Reading a predicted antibody interface on FliT, one substitution at a time

The residue to watch on this target is an arginine near the start of the chain, a positive charge that the antibody surrounds with acidic side chains. The target is the flagellar protein FliT from a Gemmatimonadota bacterium, and FliT proteins are known as chaperones in flagellar assembly. Nothing here has been measured: the structures are computed, and each binding change reflects how favourably a structure prediction model rates that variant's interface.

Target sequence: MTARTAVSQTLMQRLALYRRYASVVEEQESALQEGDWDRFSELNLTRANIEAEVESVRIPPVVPPGAEALRLIEEAVETLRSTDARHARIQERLTSLRSEVAGEIQQVRTRRGNLRAYLQEDAGRPGIDVKS

Starting design, VH and VL: VH: EVKLHQSGAELVNPGASVKISCKAPGYPSIENIIEWVKQRPGHGLEWIGEINLDYGETNYNEKFKDKATFTADTSSNTAYMQLSSLTSDDSAVYYCAKDDFLYWGQGTTVTVSS VL: DIELTQSPSSMYASLGERVTITCKASQDIYKYLNWFQQKPGKSPKTLIYHATKLMDGVPSRFSGSGSGQDYSLIISSLEFEDMGIYYCLQGYLLPYTFGGGTKLELK

Here is the predicted structure of the unmutated complex.
């Protein structure tokens, strides 16, 4: 084994993980479009597990990268760039959905008054559904 | 077992050129690189350089950059080394190696006549 | 360039004897070292890679050790078929370089 091969081996392991991560983010976008919140939440856990695996992949001692390592880096950057774009679209849609829910709450407040205490001040449990 | 097959022995005149082939099996590897090594009788081993069979990129030992030229045929997974302007110092056994020198070819003897 | 100094340059040993061959690098090579055997008129055969890892089909009497600059090939009990020349090779930095070899002969 040469140092060049060890670097390429580590980069191949990382690229495989980044491709799995990209696939999970694609599934999350699909789950969001379908309104499948159980699936969306499960995929958050899967993403977190992949992120942990990436951190466990060790980089060999510093050596100049060979031609194959440079190609693998380019593929990894492109995979991450395209995944970031998809993740950004998911965040925009989540923000839009939160704004729709906030608007609905405000409309209910205008009709009934004094609804604030029961919906917005209940901080005891994460994920309280304000639209119900 | 990985088997590298090199072309046969060569007897050549001074000042001529010779081209040695190394056919590798086409199996997946992290880097599809052929290494070239020179061994003179009673002397040590010298790394000449390498070529990536998939991309054609080369690295030469500075000592051999004006002596050796690497080419590859990707479709047949075959590497070639051309040695130019041959002198008696080029008389040697030349090996190819693969997978970070784990596997070696059978060697090609080049004899430069005096 | 990284120099590899092998010791001894040649030796005689008896069947069943423990043989140790050393390879010293001019700098840290982080275990990117191979050992190979070459018999007269034959191509090299890699025995050990990454300093300590045995190739498939190589007898368990062969082992490798070391780190940093200092590496050893060990034959625990010499066999007749172990005669030949042994080389180390560093794969850390270009140009890749070889030790001068150790010729192992039967006493």
């Amino acid at each position: 084994m040469t140092a060049r091969t060890a670097v390429s081996q580590t980069l191949m392991q990382r690229l495989a993980l980044y491709r799995r991560y990209a696939s999970v983010v694609e599934e999350q976008e699909s789950a969001l479009q379908e309104g499948d919140w159980d699936r969306f939440s499960e995929l958050n856990l899967t993403r977190a597990n992949i992120e942990a695996e990436v951190e466990s992949v060790r980089i060999p001692p510093v050596v100049p990268p060979g031609a194959e390592a440079l190609r693998l880096i380019e593929e990894a950057v492109e995979t991450l760039r395209s995944t970031d774009a998809r993740h950004a679209r998911i965040q925009e849609r989540l923000t839009s959905l939160r704004s729709e829910v906030a608007g609905e709450i405000q409309q209910v407040r205008t009709r009934r008054g004094n609804l604030r205490a029961y919906l917005q001040e209940d901080a005891g449990r994460p994920g309280i559904d304000v639209k119900s | 077992e990985v088997k590298l097959h090199q072309s046969g022995a060569e007897l050549v005149n001074p000042g001529a050129s010779v081209k040695i082939s190394c056919k590798a099996p086409g199996y997946p590897s992290i880097e599809n690189i052929i290494e070239w090594v020179k061994q003179r009788p009673g002397h040590g081993l010298e790394w000449i350089g390498e070529i990536n069979l998939d991309y054609g990129e080369t690295n030469y030992n500075e000592k051999f950059k004006d002596k050796a030229t690497f080419t590859a045929d990707t479709s047949s997974n075959t590497a070639y080394m051309q040695l130019s302007s041959l002198t008696s110092d080029d008389s040697a056994v030349y090996y190819c190696a693969k997978d970070d020198f784990l596997y070696w070819g059978q060697g090609t003897t080049v004899t430069v006549s005096s | 360039d990284i120099e590899l100094t092998q010791s001894p340059s040649s030796m005689y040993a008896s069947l069943g004897e423990r043989v140790t061959i050393t390879c010293k690098a001019s700098q840290d090579i982080y275990k990117y070292l191979n050992w190979f055997q070459q018999k007269p008129g034959k191509s090299p055969k890699t025995l050990i890679y990454h300093a300590t890892k045995l190739m498939d089909g190589v007898p368990s009497r062969f082992s490798g050790s070391g780190s940093g600059q200092d590496y050893s090939l060990i034959i625990s009990s010499l066999e007749f078929e172990d005669m030949g020349i042994y080389y180390c090779l560093q794969g850390y930095l270009l140009p890749y370089t070889f030790g001068g070899g150790t010729k192992l002969e039967l006493k």

Numbering runs sequentially along each chain. The arginine is target Arg4. In the starting model, VH Glu31, Glu35 and Glu50 all form salt bridges with it. Around them, VH Ile30 lies against target Thr5, Ser8, Gln9 and Met12, and VH Asp100 hydrogen-bonds to Thr2 and Thr5. VL covers the target's first residues, largely with tyrosines, while VH Tyr55 and Glu57 reach toward Ala67 and Arg71. Each candidate below is compared with the reference, meaning the best design so far.

1. The first candidate carries two substitutions in CDR-L3, VL Gly91Tyr and Tyr92Gln. In the reference, Gly91 makes a backbone-to-backbone hydrogen bond with target Ala3, and Tyr92 rests against Ala3 and Val63. Scoring Gly91Tyr with Tyr92Gln suggests much poorer binding to the target, so the reference stays. The model no longer places either new residue reliably. A likely factor is bulk, since tyrosine puts a large side chain where glycine has none, but the pair cannot be separated.

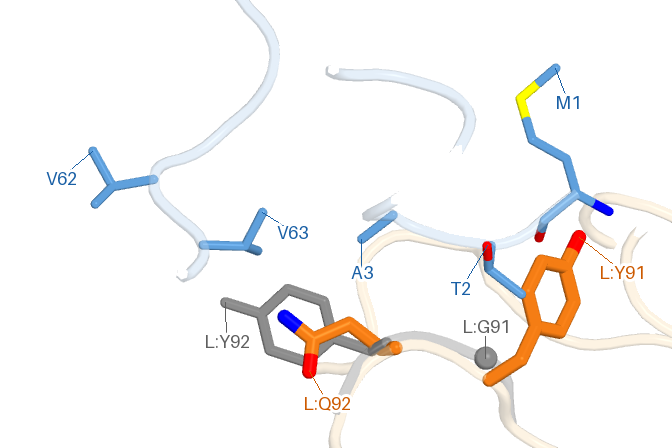
VL Gly91Tyr and Tyr92Gln near target Met1, Thr2, Ala3, Val62 and Val63, with the variant laid onto the earlier design's pose: old side chains gray, new ones orange, target residues blue. Here and below, any dashes link polar atoms that lie close in one sampled model; the discussion ignores those that don't recur across predictions.

2. The next candidate combines VH Ile33Phe in CDR-H1 with VL Tyr32Phe in CDR-L1 and VL Tyr92Arg in CDR-L3. Ile33 sits on target Arg4, Tyr32 covers Met1, Thr2, Ala3 and Ala6, and Tyr92 touches Ala3 and Val63. According to the prediction, the three together make the binder better at holding the target, and all three are carried into the new reference. Phe33 and Phe32 keep their predecessors' contacts, while Arg92 only grazes Ala3 and Val63. Elsewhere, VH Tyr55 now packs on Ala67 and Glu68 and hydrogen-bonds to Glu68, while VH Glu57 gives up its salt bridge with Arg71. The gain at Tyr55 may contribute, though no single substitution can take the credit.

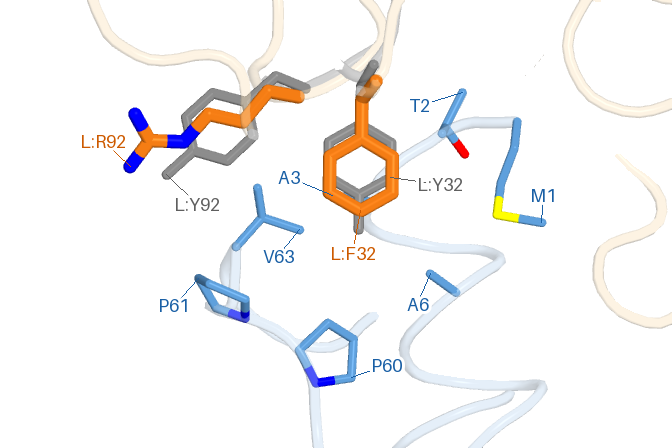
VL Tyr32Phe and Tyr92Arg, drawn with target Met1, Thr2, Ala3, Ala6, Pro60, Pro61 and Val63.

3. Now two VH substitutions, Ile30Leu in CDR-H1 and Glu57Tyr in CDR-H2. Ile30 packs against target Ser8, Gln9 and Met12, and Glu57 hydrogen-bonds to the backbone of Ala67. Under Ile30Leu with Glu57Tyr, the predicted affinity of this binder moves downward, and the reference is unchanged. Leu30 keeps the same three neighbours. Tyr57 packs on Ala67 but without the hydrogen bond, and that loss may be part of the cost.

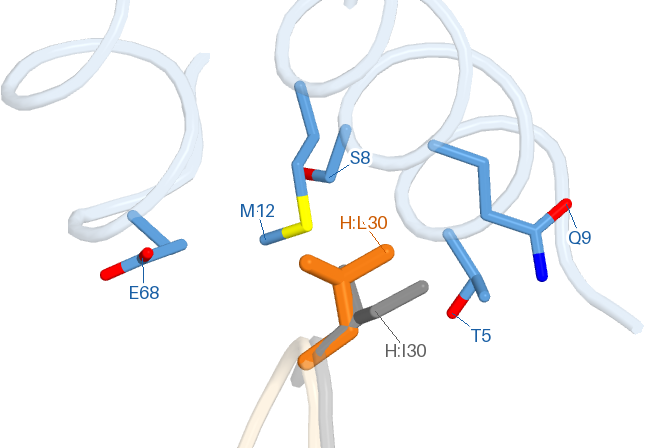
VH Ile30Leu, drawn with target Thr5, Ser8, Gln9, Met12 and Glu68.

4. This candidate pairs VH Tyr55Asp in CDR-H2 with VL Phe32Val in CDR-L1. Tyr55 packs on target Ala67 and Glu68 and hydrogen-bonds to Glu68 and Arg71; Phe32 covers Met1, Thr2, Ala3 and Ala6. Scoring Tyr55Asp with Phe32Val suggests much poorer binding to the target, and neither is kept. Neither new side chain has a dependable position in the model. Both substitutions remove an aromatic ring from a well-used contact, which plausibly hurts, but the shares are unknown.

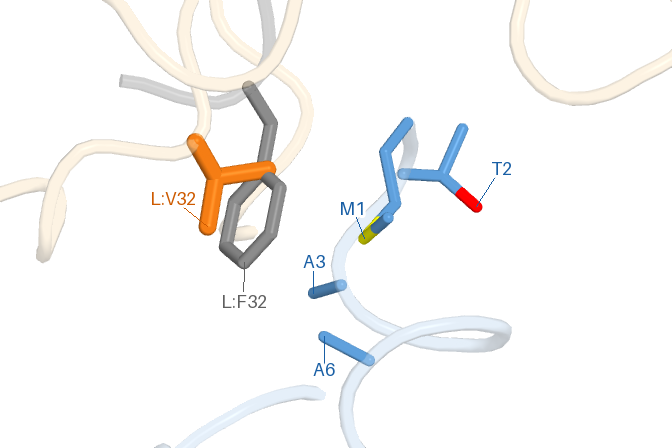
VL Phe32Val, drawn with target Met1, Thr2, Ala3 and Ala6.

5. A single substitution follows, VL His50Asn in CDR-L2. His50 packs on target Met1. According to the prediction, His50Asn makes the binder no better or worse at holding the target, and the reference keeps His50. Asn50 still packs on Met1 and adds a hydrogen bond to its backbone. In exchange, VL Phe32 leaves Met1 and VL Asn34 loses its own hydrogen bond to that backbone, while VH Ile30 gains Thr5. The gains and losses perhaps cancel.

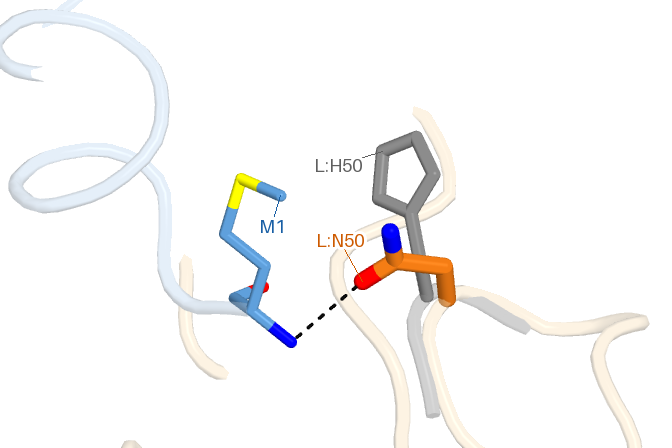
VL His50Asn, drawn with target Met1.

6. Next is VL Tyr49Phe, in the framework beside CDR-L2, where Tyr49 makes only marginal contact with target Met1. Under Tyr49Phe, the predicted affinity of this binder does not move, and Tyr49 stays. Phe49 makes the same marginal contact. The two side chains differ only by a hydroxyl, which seems to matter little here.

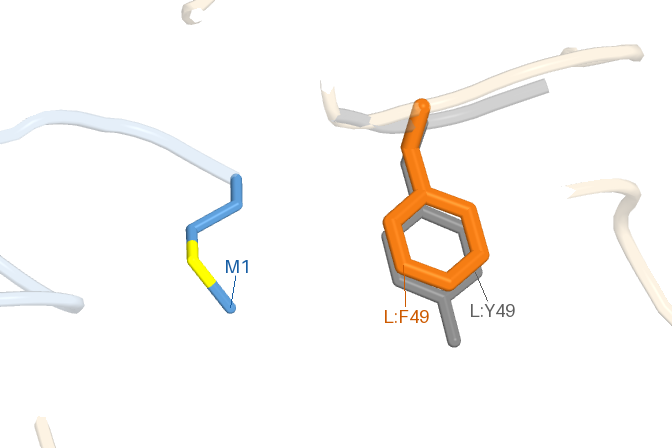
VL Tyr49Phe, drawn with target Met1.

7. Back in VH, this candidate has Phe33Leu in CDR-H1 and Tyr55Gly in CDR-H2. Phe33 lies on target Arg4, while Tyr55 packs on Ala67 and Glu68 and hydrogen-bonds to Glu68 and Arg71. Scoring Phe33Leu with Tyr55Gly suggests much poorer binding to the target, so both are dropped. The model gives neither new residue a reliable placement. Glycine has no side chain with which to replace tyrosine's contacts, a probable part of the loss, although Phe33Leu may add to it.

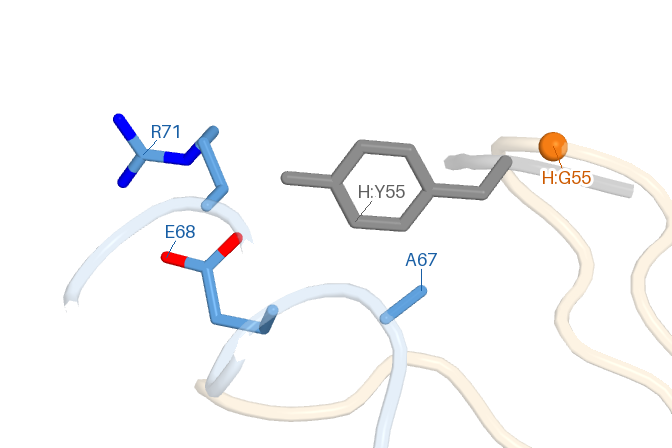
VH Tyr55Gly, drawn with target Ala67, Glu68 and Arg71.

8. VL Phe32Trp is tried alone. Phe32 sits on target Met1, Thr2, Ala3 and Ala6. According to the prediction, Phe32Trp makes the binder much worse at holding the target, and Phe32 remains. The tryptophan has no trustworthy pose. With nothing else changed, the loss belongs to this substitution, and the likeliest reason is size: tryptophan is aromatic too, but larger.

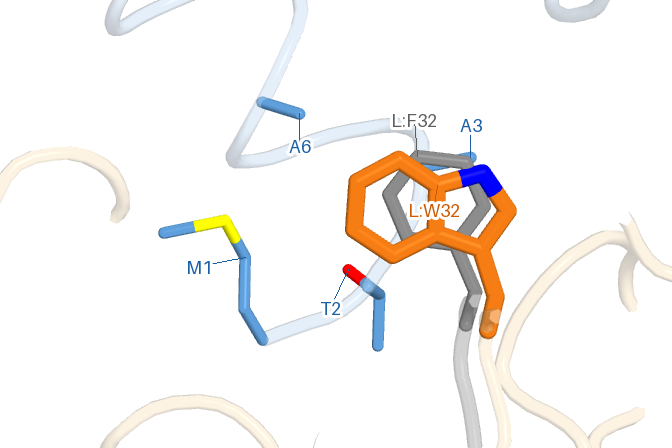
VL Phe32Trp, drawn with target Met1, Thr2, Ala3 and Ala6.

9. Two VL substitutions come next, Met55Leu in CDR-L2 and Leu93Gln in CDR-L3. Neither old residue has a lasting contact with the target. Under Met55Leu with Leu93Gln, the predicted affinity of this binder moves upward, and both join the reference. Neither new residue has a lasting contact either, so the contacts do not explain the gain, nor say which substitution brings it.

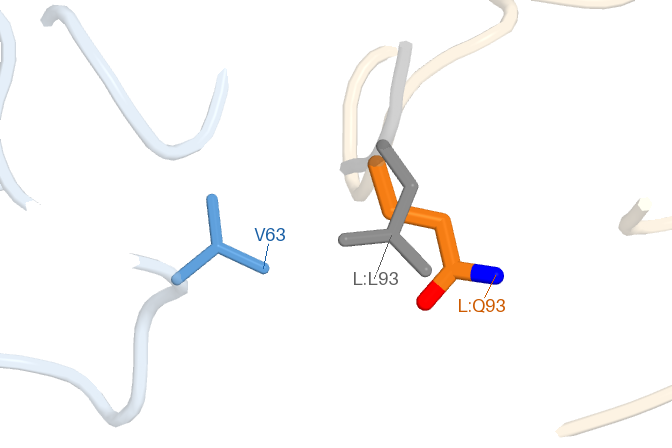
VL Leu93Gln, drawn with target Val63.

10. VL His50Asn returns, now on the updated reference, where His50 again packs on target Met1. Scoring His50Asn suggests unchanged binding to the target, and His50 stays. As before, Asn50 packs on Met1 and hydrogen-bonds to its backbone, while Phe32 loses Met1 and Asn34 loses its hydrogen bond there. The same trade probably accounts for the same result.

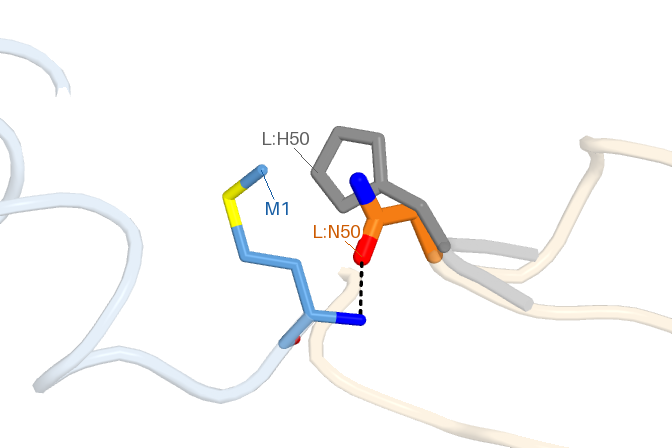
VL His50Asn on the updated reference, drawn with target Met1.

11. This candidate joins VH Glu31Arg in CDR-H1 to VL Tyr96Leu in CDR-L3. Glu31 packs on target Arg4, Thr5, Ser8 and Glu68 and hydrogen-bonds to Ser8; Tyr96 packs on Thr2. According to the prediction, the pair makes the binder much worse at holding the target, and the reference is untouched. Neither replacement is placed with confidence. Arg31 would set a positive charge near the positive Arg4, a plausible source of trouble, but Tyr96Leu is not cleared.

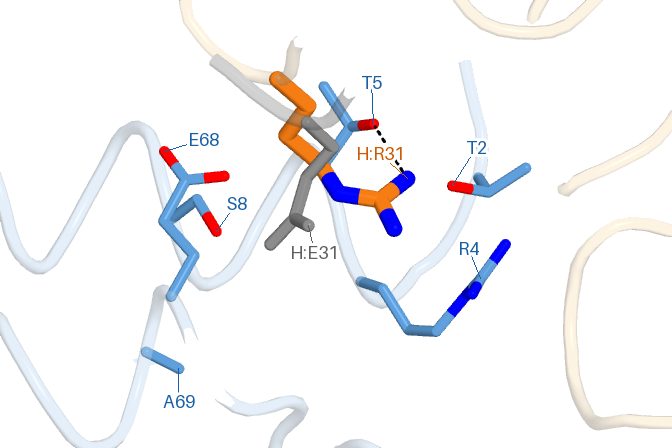
VH Glu31Arg, drawn with target Thr2, Arg4, Thr5, Ser8, Glu68 and Ala69.

12. Two VL positions are revisited with Phe32Tyr and Arg92Tyr, which restore the starting residues. Phe32 covers target Met1, Thr2, Ala3 and Ala6, while Arg92 makes only slight contact with Ala3, Pro61 and Val62. Under Phe32Tyr with Arg92Tyr, the predicted affinity of this binder does not move, and the reference keeps Phe32 and Arg92. Tyr32 holds the same four neighbours, and Tyr92 packs on Ala3. Position 32 appears to use the ring that both residues share.

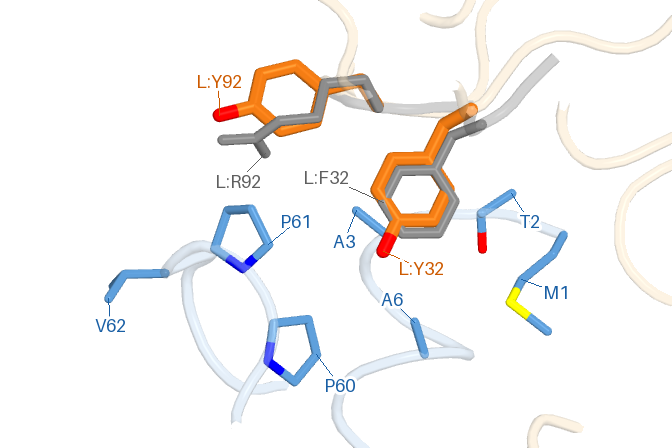
VL Phe32Tyr and Arg92Tyr, drawn with target Met1, Thr2, Ala3, Ala6, Pro60, Pro61 and Val62.

13. Here VH Phe33Asn is combined with VL Gly91Val. Phe33 packs on target Arg4, and Gly91 makes its backbone-to-backbone hydrogen bond with Ala3. Scoring Phe33Asn with Gly91Val suggests poorer binding to the target, so neither is adopted. Val91 keeps that hydrogen bond and packs on Thr2, but Asn33 hardly meets Arg4. VH Glu35 loses its salt bridge with Arg4, and VL Asn34 its hydrogen bond to Met1. VH Glu31 also leaves Arg4, turning to Gly66 and the backbones of Glu68 and Ala69. The weaker hold on Arg4 is a reasonable suspect, with the shares unresolved.

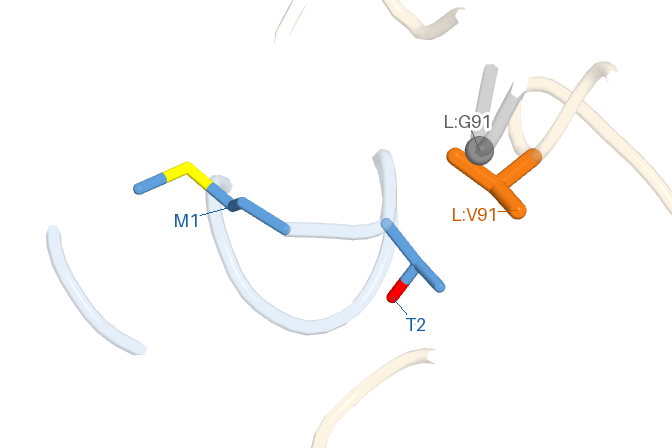
VL Gly91Val, drawn with target Met1 and Thr2.

14. VL Tyr30Gly is a lone substitution in CDR-L1. Tyr30 packs on target Pro61 in the starting design but has no lasting contact in the current reference. According to the prediction, Tyr30Gly makes the binder better at holding the target, and Gly30 enters the reference. Glycine touches nothing itself, yet VL Phe32 now also packs on Pro61, and VL Arg92 hydrogen-bonds to the backbone of Val62. Removing a bulky side chain may leave these neighbours more room.

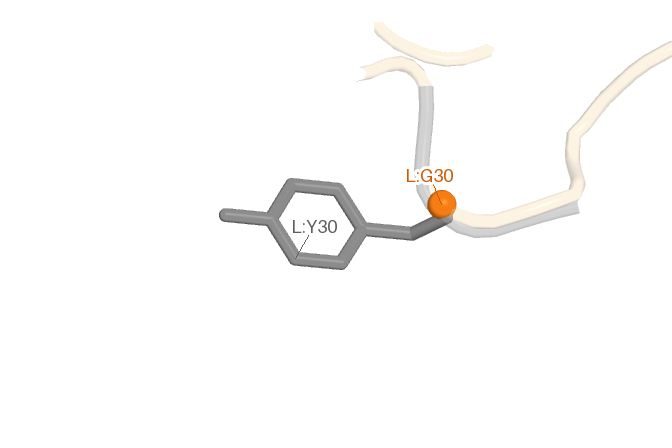
VL Tyr30Gly, with no target residue close enough to be drawn.

15. The last candidate changes two VH acids, Glu31Gln in CDR-H1 and Glu50Trp in CDR-H2. Glu31 packs on target Arg4, Thr5, Ser8 and Glu68 and hydrogen-bonds to Ser8, while Glu50 forms a salt bridge with Arg4. Under Glu31Gln with Glu50Trp, the predicted affinity of this binder moves sharply downward, and the reference stands. Gln31 packs on Thr5 and Ser8 and hydrogen-bonds to Thr5, and Trp50 packs on Arg4. VH Asp100 gains a salt bridge with Arg4 and VH Phe101 reaches Thr2, but VH Ile30 swaps Thr5, Ser8 and Gln9 for Glu68. Losing two negative charges around Arg4 probably outweighs the new contacts.

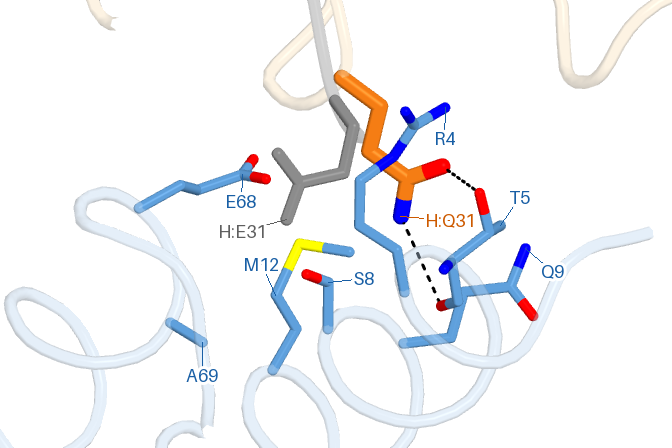
VH Glu31Gln, drawn with target Arg4, Thr5, Ser8, Gln9, Met12, Glu68 and Ala69.

The best design is therefore the reference from candidate 14. It carries VH Ile33Phe and VL Tyr30Gly, Tyr32Phe, Met55Leu, Tyr92Arg and Leu93Gln, and is predicted to bind far better than the start, with moderate confidence in its modelled interface.

Final design, VH and VL: VH: EVKLHQSGAELVNPGASVKISCKAPGYPSIENFIEWVKQRPGHGLEWIGEINLDYGETNYNEKFKDKATFTADTSSNTAYMQLSSLTSDDSAVYYCAKDDFLYWGQGTTVTVSS VL: DIELTQSPSSMYASLGERVTITCKASQDIGKFLNWFQQKPGKSPKTLIYHATKLLDGVPSRFSGSGSGQDYSLIISSLEFEDMGIYYCLQGRQLPYTFGGGTKLELK

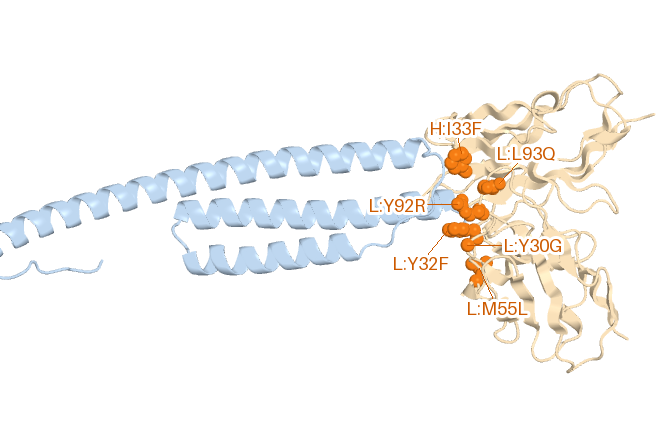
The whole final complex, target pale blue and binder pale orange, with the side chains that differ from the start as orange spheres.

So what does this target want from a binder? Around Arg4, the predictions favor negative charge: keep VH Glu31, Glu35 and Glu50, and avoid placing a positive residue at 31. Glu35 is never itself changed, and the others change only in pairs, so this is a strong hint, not proof. Phenylalanine at VH 33 belongs to the best design, while leucine and asparagine appear only in losing pairs.

At VL 32, the predictions favor a ring of moderate size. Phenylalanine and tyrosine both serve, tryptophan alone is costly, and valine fails in company. VH Tyr55 looks important for reaching Ala67, Glu68 and Arg71, since both pairs that remove it lose heavily. VL Gly91 is best left small, again on paired evidence.

Some positions are more forgiving. VL 50 accepts histidine or asparagine, and VL 49 tyrosine or phenylalanine. At VL 30, away from steady contact, glycine is favored over tyrosine. The gain from VL Leu55 and Gln93 remains unexplained, a reminder that the contacts do not tell the whole story.